Mutational analysis of a minibinder against an HTH tetR-type domain-containing protein

The target was an HTH tetR-type domain-containing protein.

Target sequence: MSTTGRRPDAAQNRTRIVEAARAALAESQHVHLNEIAKRAGVGQGTLYRNFSNREALLAEVYRRDVDELVAAATDLLAAHEPGEALRKWLDRVIDYAEVKRGVLAALEPEAWQDLVAHSHNPIEGALGLLLDAAKAAGSIRTDVGARGVLLLIAYLSRVRHDEWEAMARPLMNVIFDGLRRQGADG

Starting binder sequence: GFDITIEEVLEIYKDDGDALFSWLDFAMSIALENLDPDDEESRERYDEDVEFLQEVLRQYRAQQ

Predicted structure:
Amino acid sequence: MSTTGRRPDAAQNRTRIVEAARAALAESQHVHLNEIAKRAGVGQGTLYRNFSNREALLAEVYRRDVDELVAAATDLLAAHEPGEALRKWLDRVIDYAEVKRGVLAALEPEAWQDLVAHSHNPIEGALGLLLDAAKAAGSIRTDVGARGVLLLIAYLSRVRHDEWEAMARPLMNVIFDGLRRQGADG
Amino acid sequence: GFDITIEEVLEIYKDDGDALFSWLDFAMSIALENLDPDDEESRERYDEDVEFLQEVLRQYRAQQ
């Protein structure tokens, strides 16, 4: 076992801080660095050594969620039939959208725009991969592409935060059920 | 274009920041979905839309 406090412990501290910040954003729009440090089980000095300010921490939370959502597309396709992979992936979009709102509400306008713009193409690509596989397998309709599905998903952002738990997942299920029909006969 | 002024957006959401951020997220998503990166006119329209949304957020925070 390596000595405690070396490189592996530093990476573990960074991950714990990001996970604590993510949990805090899911619970409240108020994000305080001292509460995040406490939740992560690290001192405030350790937190500041990992993240120079609140904006840097929240950007990392968002970046990790985007990376995980994008990676999930290939992982789910490797583990499931394409239609089921798509369904599971869309469920994860619900969790991603909740964190995204909390992060974006906390960022300066330029940082907000930069993060959203840089994440859009990877997410659209991940959705396209899932849709193409599901179409090839015959499990979804062929007349709706990634742009159309993203427009439907974008509308979910109109669901208020206090209604999210009750409405977001059922509405995503409606979207997925609509995709499951073979549209090739049209 | 969003066919609404900054002042109108801020008045609608003056007491509900959660609803404002939901609207901003929706509006930004639409701007990105309408962007054709190979068309200069589309890129100019996108830039104008983004500046509008950034200014809404900037002014909202200045009122807090």

The structures and the effects on binding are all computational predictions and have not been measured experimentally.

The first step changed Ser22 to Gly in the second helix of the binder, and the result ranked far better than the starting design. Ser22 had made only glancing contact with target Arg101, Ser157, Arg158 and Val159. Gly22 formed a backbone hydrogen bond with target Ser157, while binder Asp18 and Phe21 came to rest against target Arg160 and Leu104, respectively. Glycine usually costs helix stability, but removing the side chain may have let this helix sit closer to the target. The variant became the template, the design on which further mutations were made.

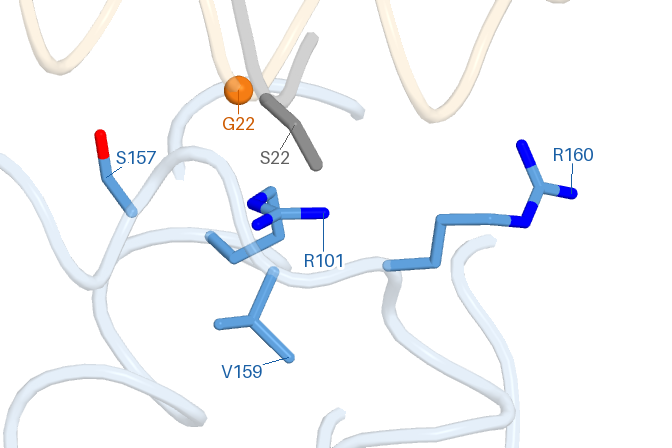
Binder Ser22 to Gly, with the old side chain in gray, the new residue in orange, and target Arg101, Ser157, Val159 and Arg160 in blue. The close-ups each come from a single predicted structure, whose polar contacts are dashed; the discussion ignores those that don't recur across predictions.

Mutating Asp25 to Val, one turn along the same helix, was expected to reduce affinity greatly. Asp25 had lain against target Lys100 and Ser157 and formed a salt bridge with the lysine. Valine kept the contact with Ser157 and reached target Leu104, but could not pair with a positive charge. The new nonpolar contact apparently did not make up for the salt bridge, and the template was retained.

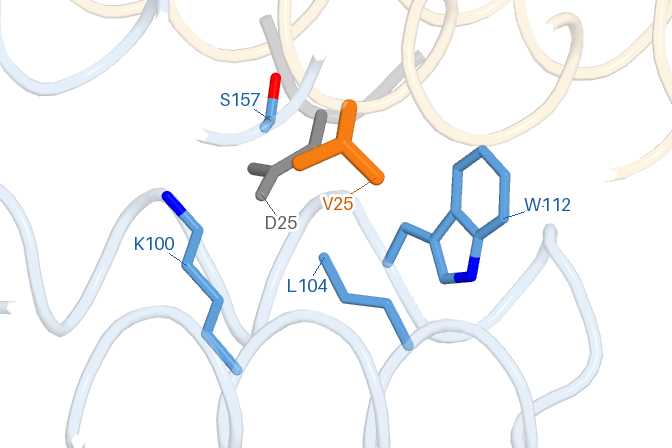
Binder Asp25 to Val, shown with target Lys100, Leu104, Trp112 and Ser157.

Asp25 to Asn also ranked far worse than the template and was dropped. Asparagine still touched target Ser157 but no longer engaged Lys100, and binder Tyr46 and Arg61 lost hydrogen bonds to target Gln113 and the Leu104 backbone, respectively. Because asparagine is close to aspartate in size and shape, the result suggested that the negative charge itself mattered.

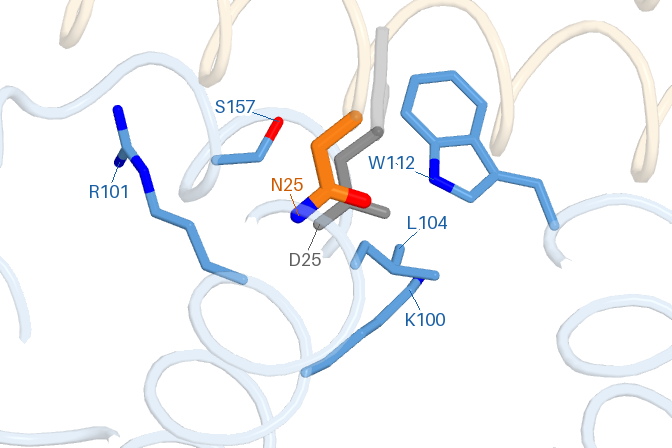
Binder Asp25 to Asn, with target Lys100, Arg101, Leu104, Trp112 and Ser157.

The next step, Glu33 to Ile near the end of the second helix, was computed to be favorable. Glu33 had made a salt bridge with target Arg147 and a hydrogen bond to His120, but it also lay close to the like charge of target Glu124. Isoleucine gave up these polar interactions and fitted against target Arg147, Leu150 and Leu151. Relief of charge repulsion and a better match to the two leucines may both have contributed. Ile33 joined Gly22 in the template.

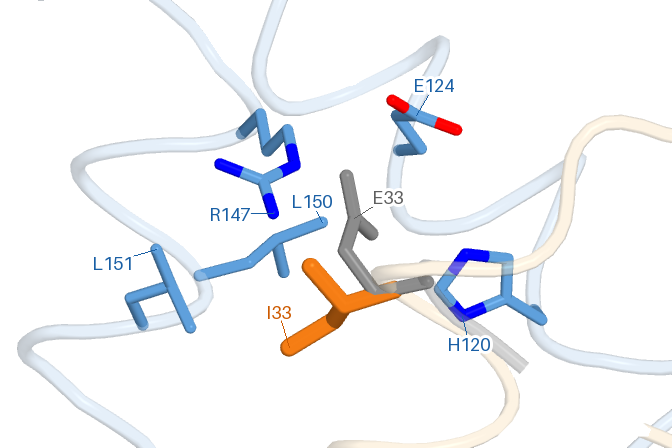
Binder Glu33 to Ile, with target His120, Glu124, Arg147, Leu150 and Leu151.

A design carrying Asp18 to Ile, early in the second helix, ranked worse than the new template. Asp18 had only grazed target Gln29 and His161, and isoleucine leaned more fully on His161. Elsewhere, hydrogen bonds from binder Tyr13 to target Arg158 and from binder Ser29 to target Lys100 disappeared. A nonpolar group may have been poorly suited to this polar, arginine-rich region, and Asp18 was kept.

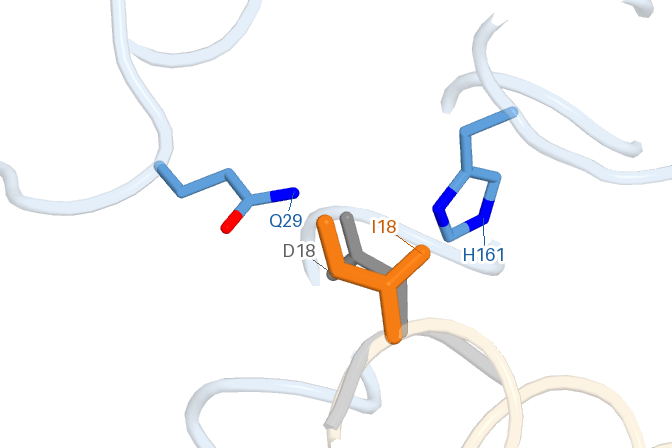
Binder Asp18 to Ile, beside target Gln29 and His161.

Asp25 to Tyr was computed to be strongly unfavorable and was not adopted. The tyrosine spread across target Lys100, Arg101, Leu104 and Ser157, but lacked the aspartate's salt bridge to Lys100 and hydrogen bond to Ser157. Branched, amide and aromatic replacements had thus all fared much worse, most plausibly because each removed the charge facing the lysine.

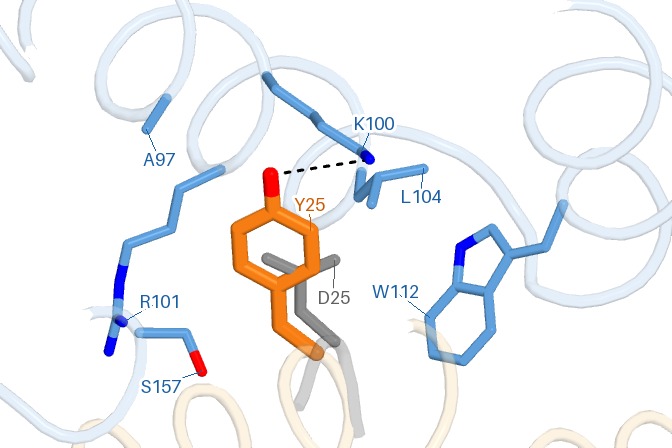
Binder Asp25 to Tyr, among target Ala97, Lys100, Arg101, Leu104, Trp112 and Ser157.

Changing Ile30 to Phe in the second helix was expected to reduce affinity. Ile30 had been just within reach of target Leu151 and Ala154, whereas phenylalanine made firmer contact with Leu151. The contacts did not explain the decline, and the template kept isoleucine.

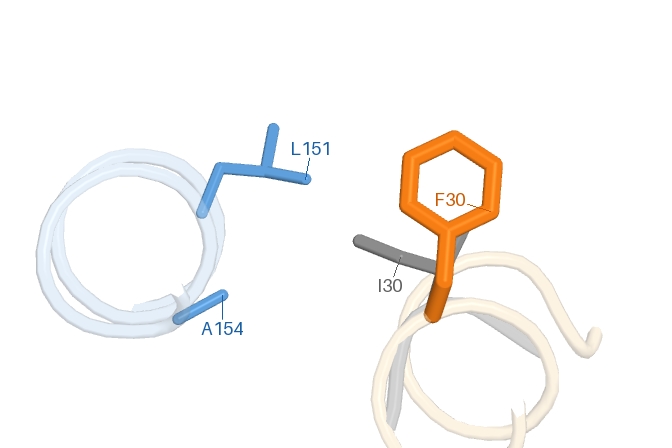
Binder Ile30 to Phe, next to target Leu151 and Ala154.

In the binder's third helix, Gln54 to Arg left the ranking essentially unchanged. Glutamine had rested on target Pro109, and arginine extended to Glu110 and Gln113 as well. It formed no salt bridge with Glu110, however, and binder Ser29 lost its hydrogen bond to target Lys100. The longer reach seemed to bring no net benefit, and the mutation was not carried forward.

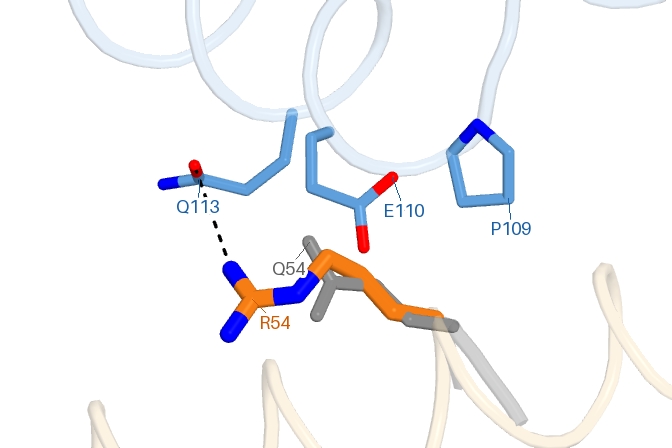
Binder Gln54 to Arg, with target Pro109, Glu110 and Gln113.

Trp23 to Leu, in the second helix, was computed to be neutral. The tryptophan had lain against target Arg158, which the smaller leucine scarcely reached. That contact may have contributed little, or its loss may have been offset by new contacts from binder Met28 and Leu57 to target Val116 and Trp112, respectively. Trp23 stayed in the template.

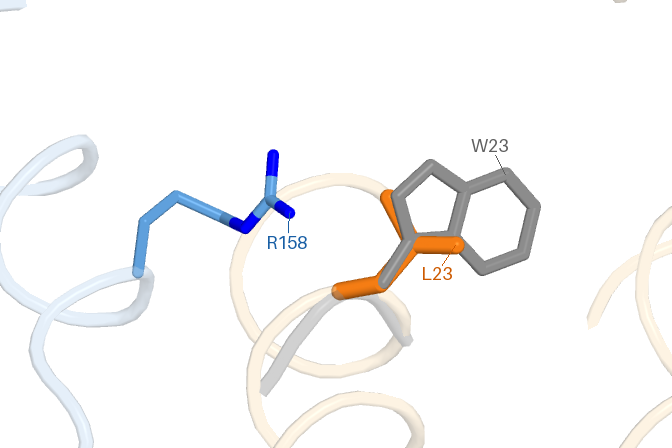
Binder Trp23 to Leu, beside target Arg158.

Leu57 to Ile, in the third helix, was expected to cause no appreciable change in affinity. Both isomers contacted target Pro109, and isoleucine also met Trp112, while the hydrogen bond from binder Ser29 to target Lys100 was lost. This nonpolar patch appeared to accept either branching pattern, and leucine was retained.

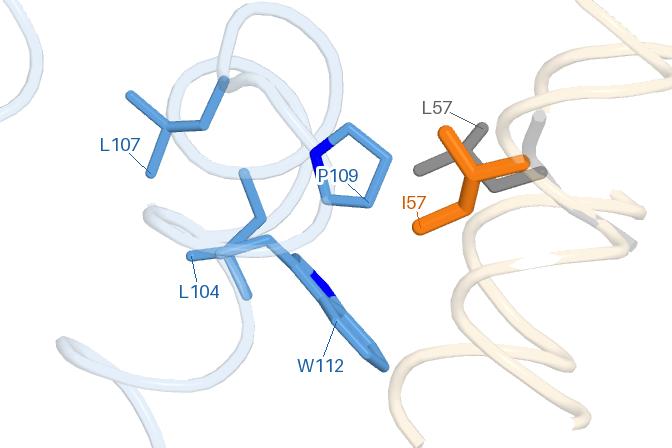
Binder Leu57 to Ile, with target Leu104, Leu107, Pro109 and Trp112.

With Phe21 to Leu in the second helix, the design ranked about level with the template, which remained in place. Leucine covered target Leu104 and Ala105 as phenylalanine had, suggesting that an aromatic ring was not required there.

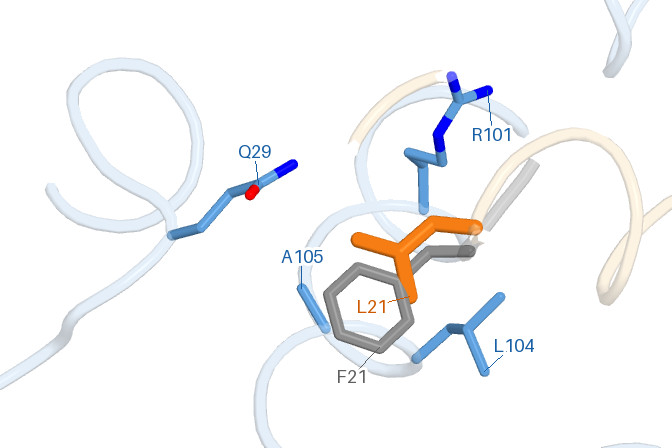
Binder Phe21 to Leu, with target Gln29, Arg101, Leu104 and Ala105.

Phe21 to Ile was likewise computed to be neutral and was not kept. Isoleucine held on to target Ala105 but lost Leu104, which binder Asp25 contacted instead. Together, the two substitutions implied that position 21 tolerated hydrophobic side chains of different shapes.

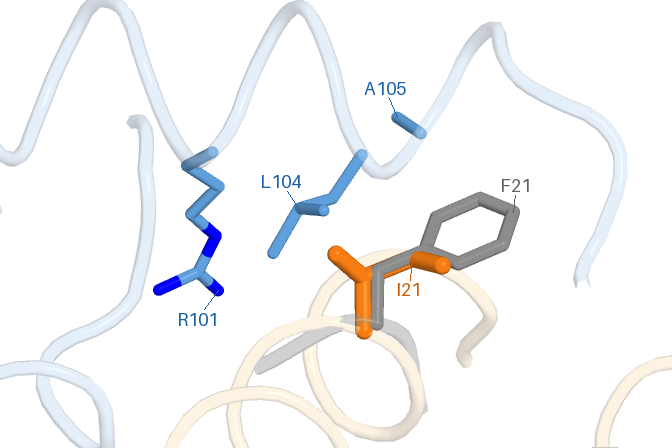
Binder Phe21 to Ile, with target Arg101, Leu104 and Ala105.

Mutating Gln54 to Val made little difference to the ranking. Valine preserved the contact with target Pro109 and added Trp112 and Gln113. Neighboring contacts shifted, as binder Met28, Tyr46 and Val50 engaged target Val116 while binder Leu32 withdrew from Val116 and Ala117. These gains and losses may have canceled, and the template kept Gln54.

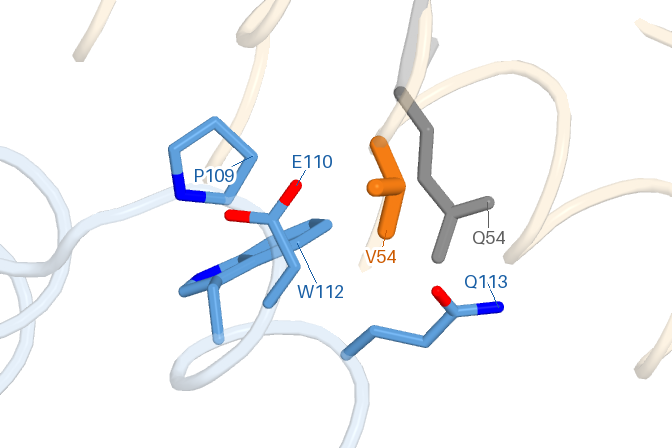
Binder Gln54 to Val, with target Pro109, Glu110, Trp112 and Gln113.

Val50 to Ala, also in the third helix, was expected to enhance affinity. Both residues sat against target Gln113, but with alanine present, binder Gln54 also reached Gln113 and binder Leu57 reached target Trp112. The smaller side chain may have allowed the helix to settle closer, and alanine's greater helix propensity could also have helped. Ala50 was added to the template.

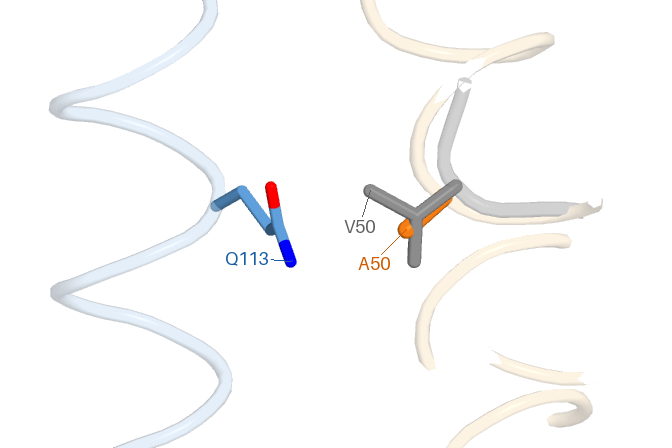
Binder Val50 to Ala, beside target Gln113.

Asn34 to Leu, at the end of the second helix, was computed to be unfavorable and was discarded. Asn34 had formed a hydrogen bond with target Arg147, whereas leucine only brushed that residue, and binder Leu57 lost contact with target Trp112. Depriving the arginine of a polar partner was a likely cause.

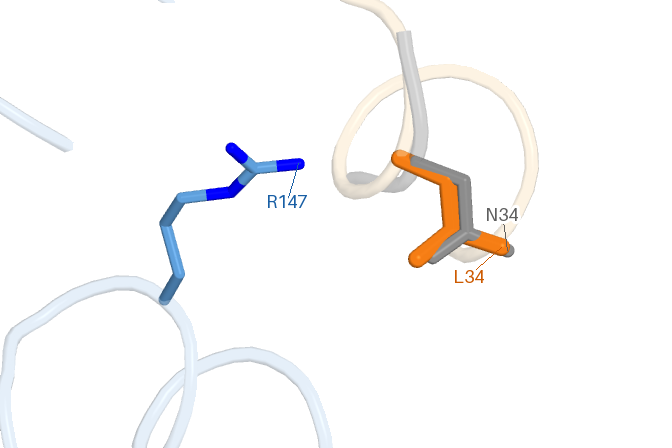
Binder Asn34 to Leu, beside target Arg147.

The best design overall combined Ser22 to Gly, Glu33 to Ile and Val50 to Ala. It ranked far better than the starting design, and its interface was predicted with confidence.

Final binder sequence: GFDITIEEVLEIYKDDGDALFGWLDFAMSIALINLDPDDEESRERYDEDAEFLQEVLRQYRAQQ

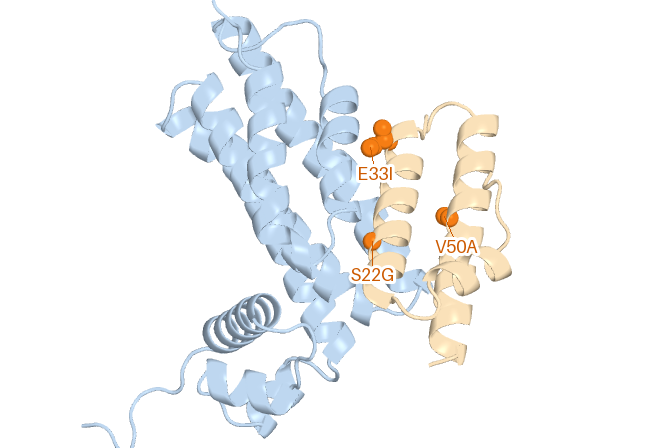
The whole final complex, with the target in pale blue, the binder in pale orange and the side chains that differ from the start as orange spheres.

Taken together, the predictions favored a binder that met this target mainly through its second and third helices. The clearest preferences were for glycine at position 22, next to target Ser157, and for a negative charge at position 25, paired with target Lys100. The models also favored a small residue at position 50 against target Gln113, an aliphatic residue at position 33 against target Leu150 and Leu151, and a hydrogen-bonding residue at position 34 for target Arg147. Aspartate was preferred to isoleucine at position 18, where it formed a salt bridge with target Arg101 in the final model.

Hydrophobic contacts supplied much of the remaining interface. Binder Leu24, Met28, Leu53 and Leu57 surrounded target Trp112, binder Phe21 lay on target Ala105, binder Phe26 on target Ala154 and Arg158, and binder Leu32 on target Val116, Ala117 and His120, although most of these positions were not varied. Positions 21, 23, 54 and 57 tolerated the substitutions tried without benefit. The predictions argued against neutralizing position 25, placing nonpolar side chains at 18 or 34, or enlarging position 30 to phenylalanine, and added contact alone was a poor guide to predicted affinity.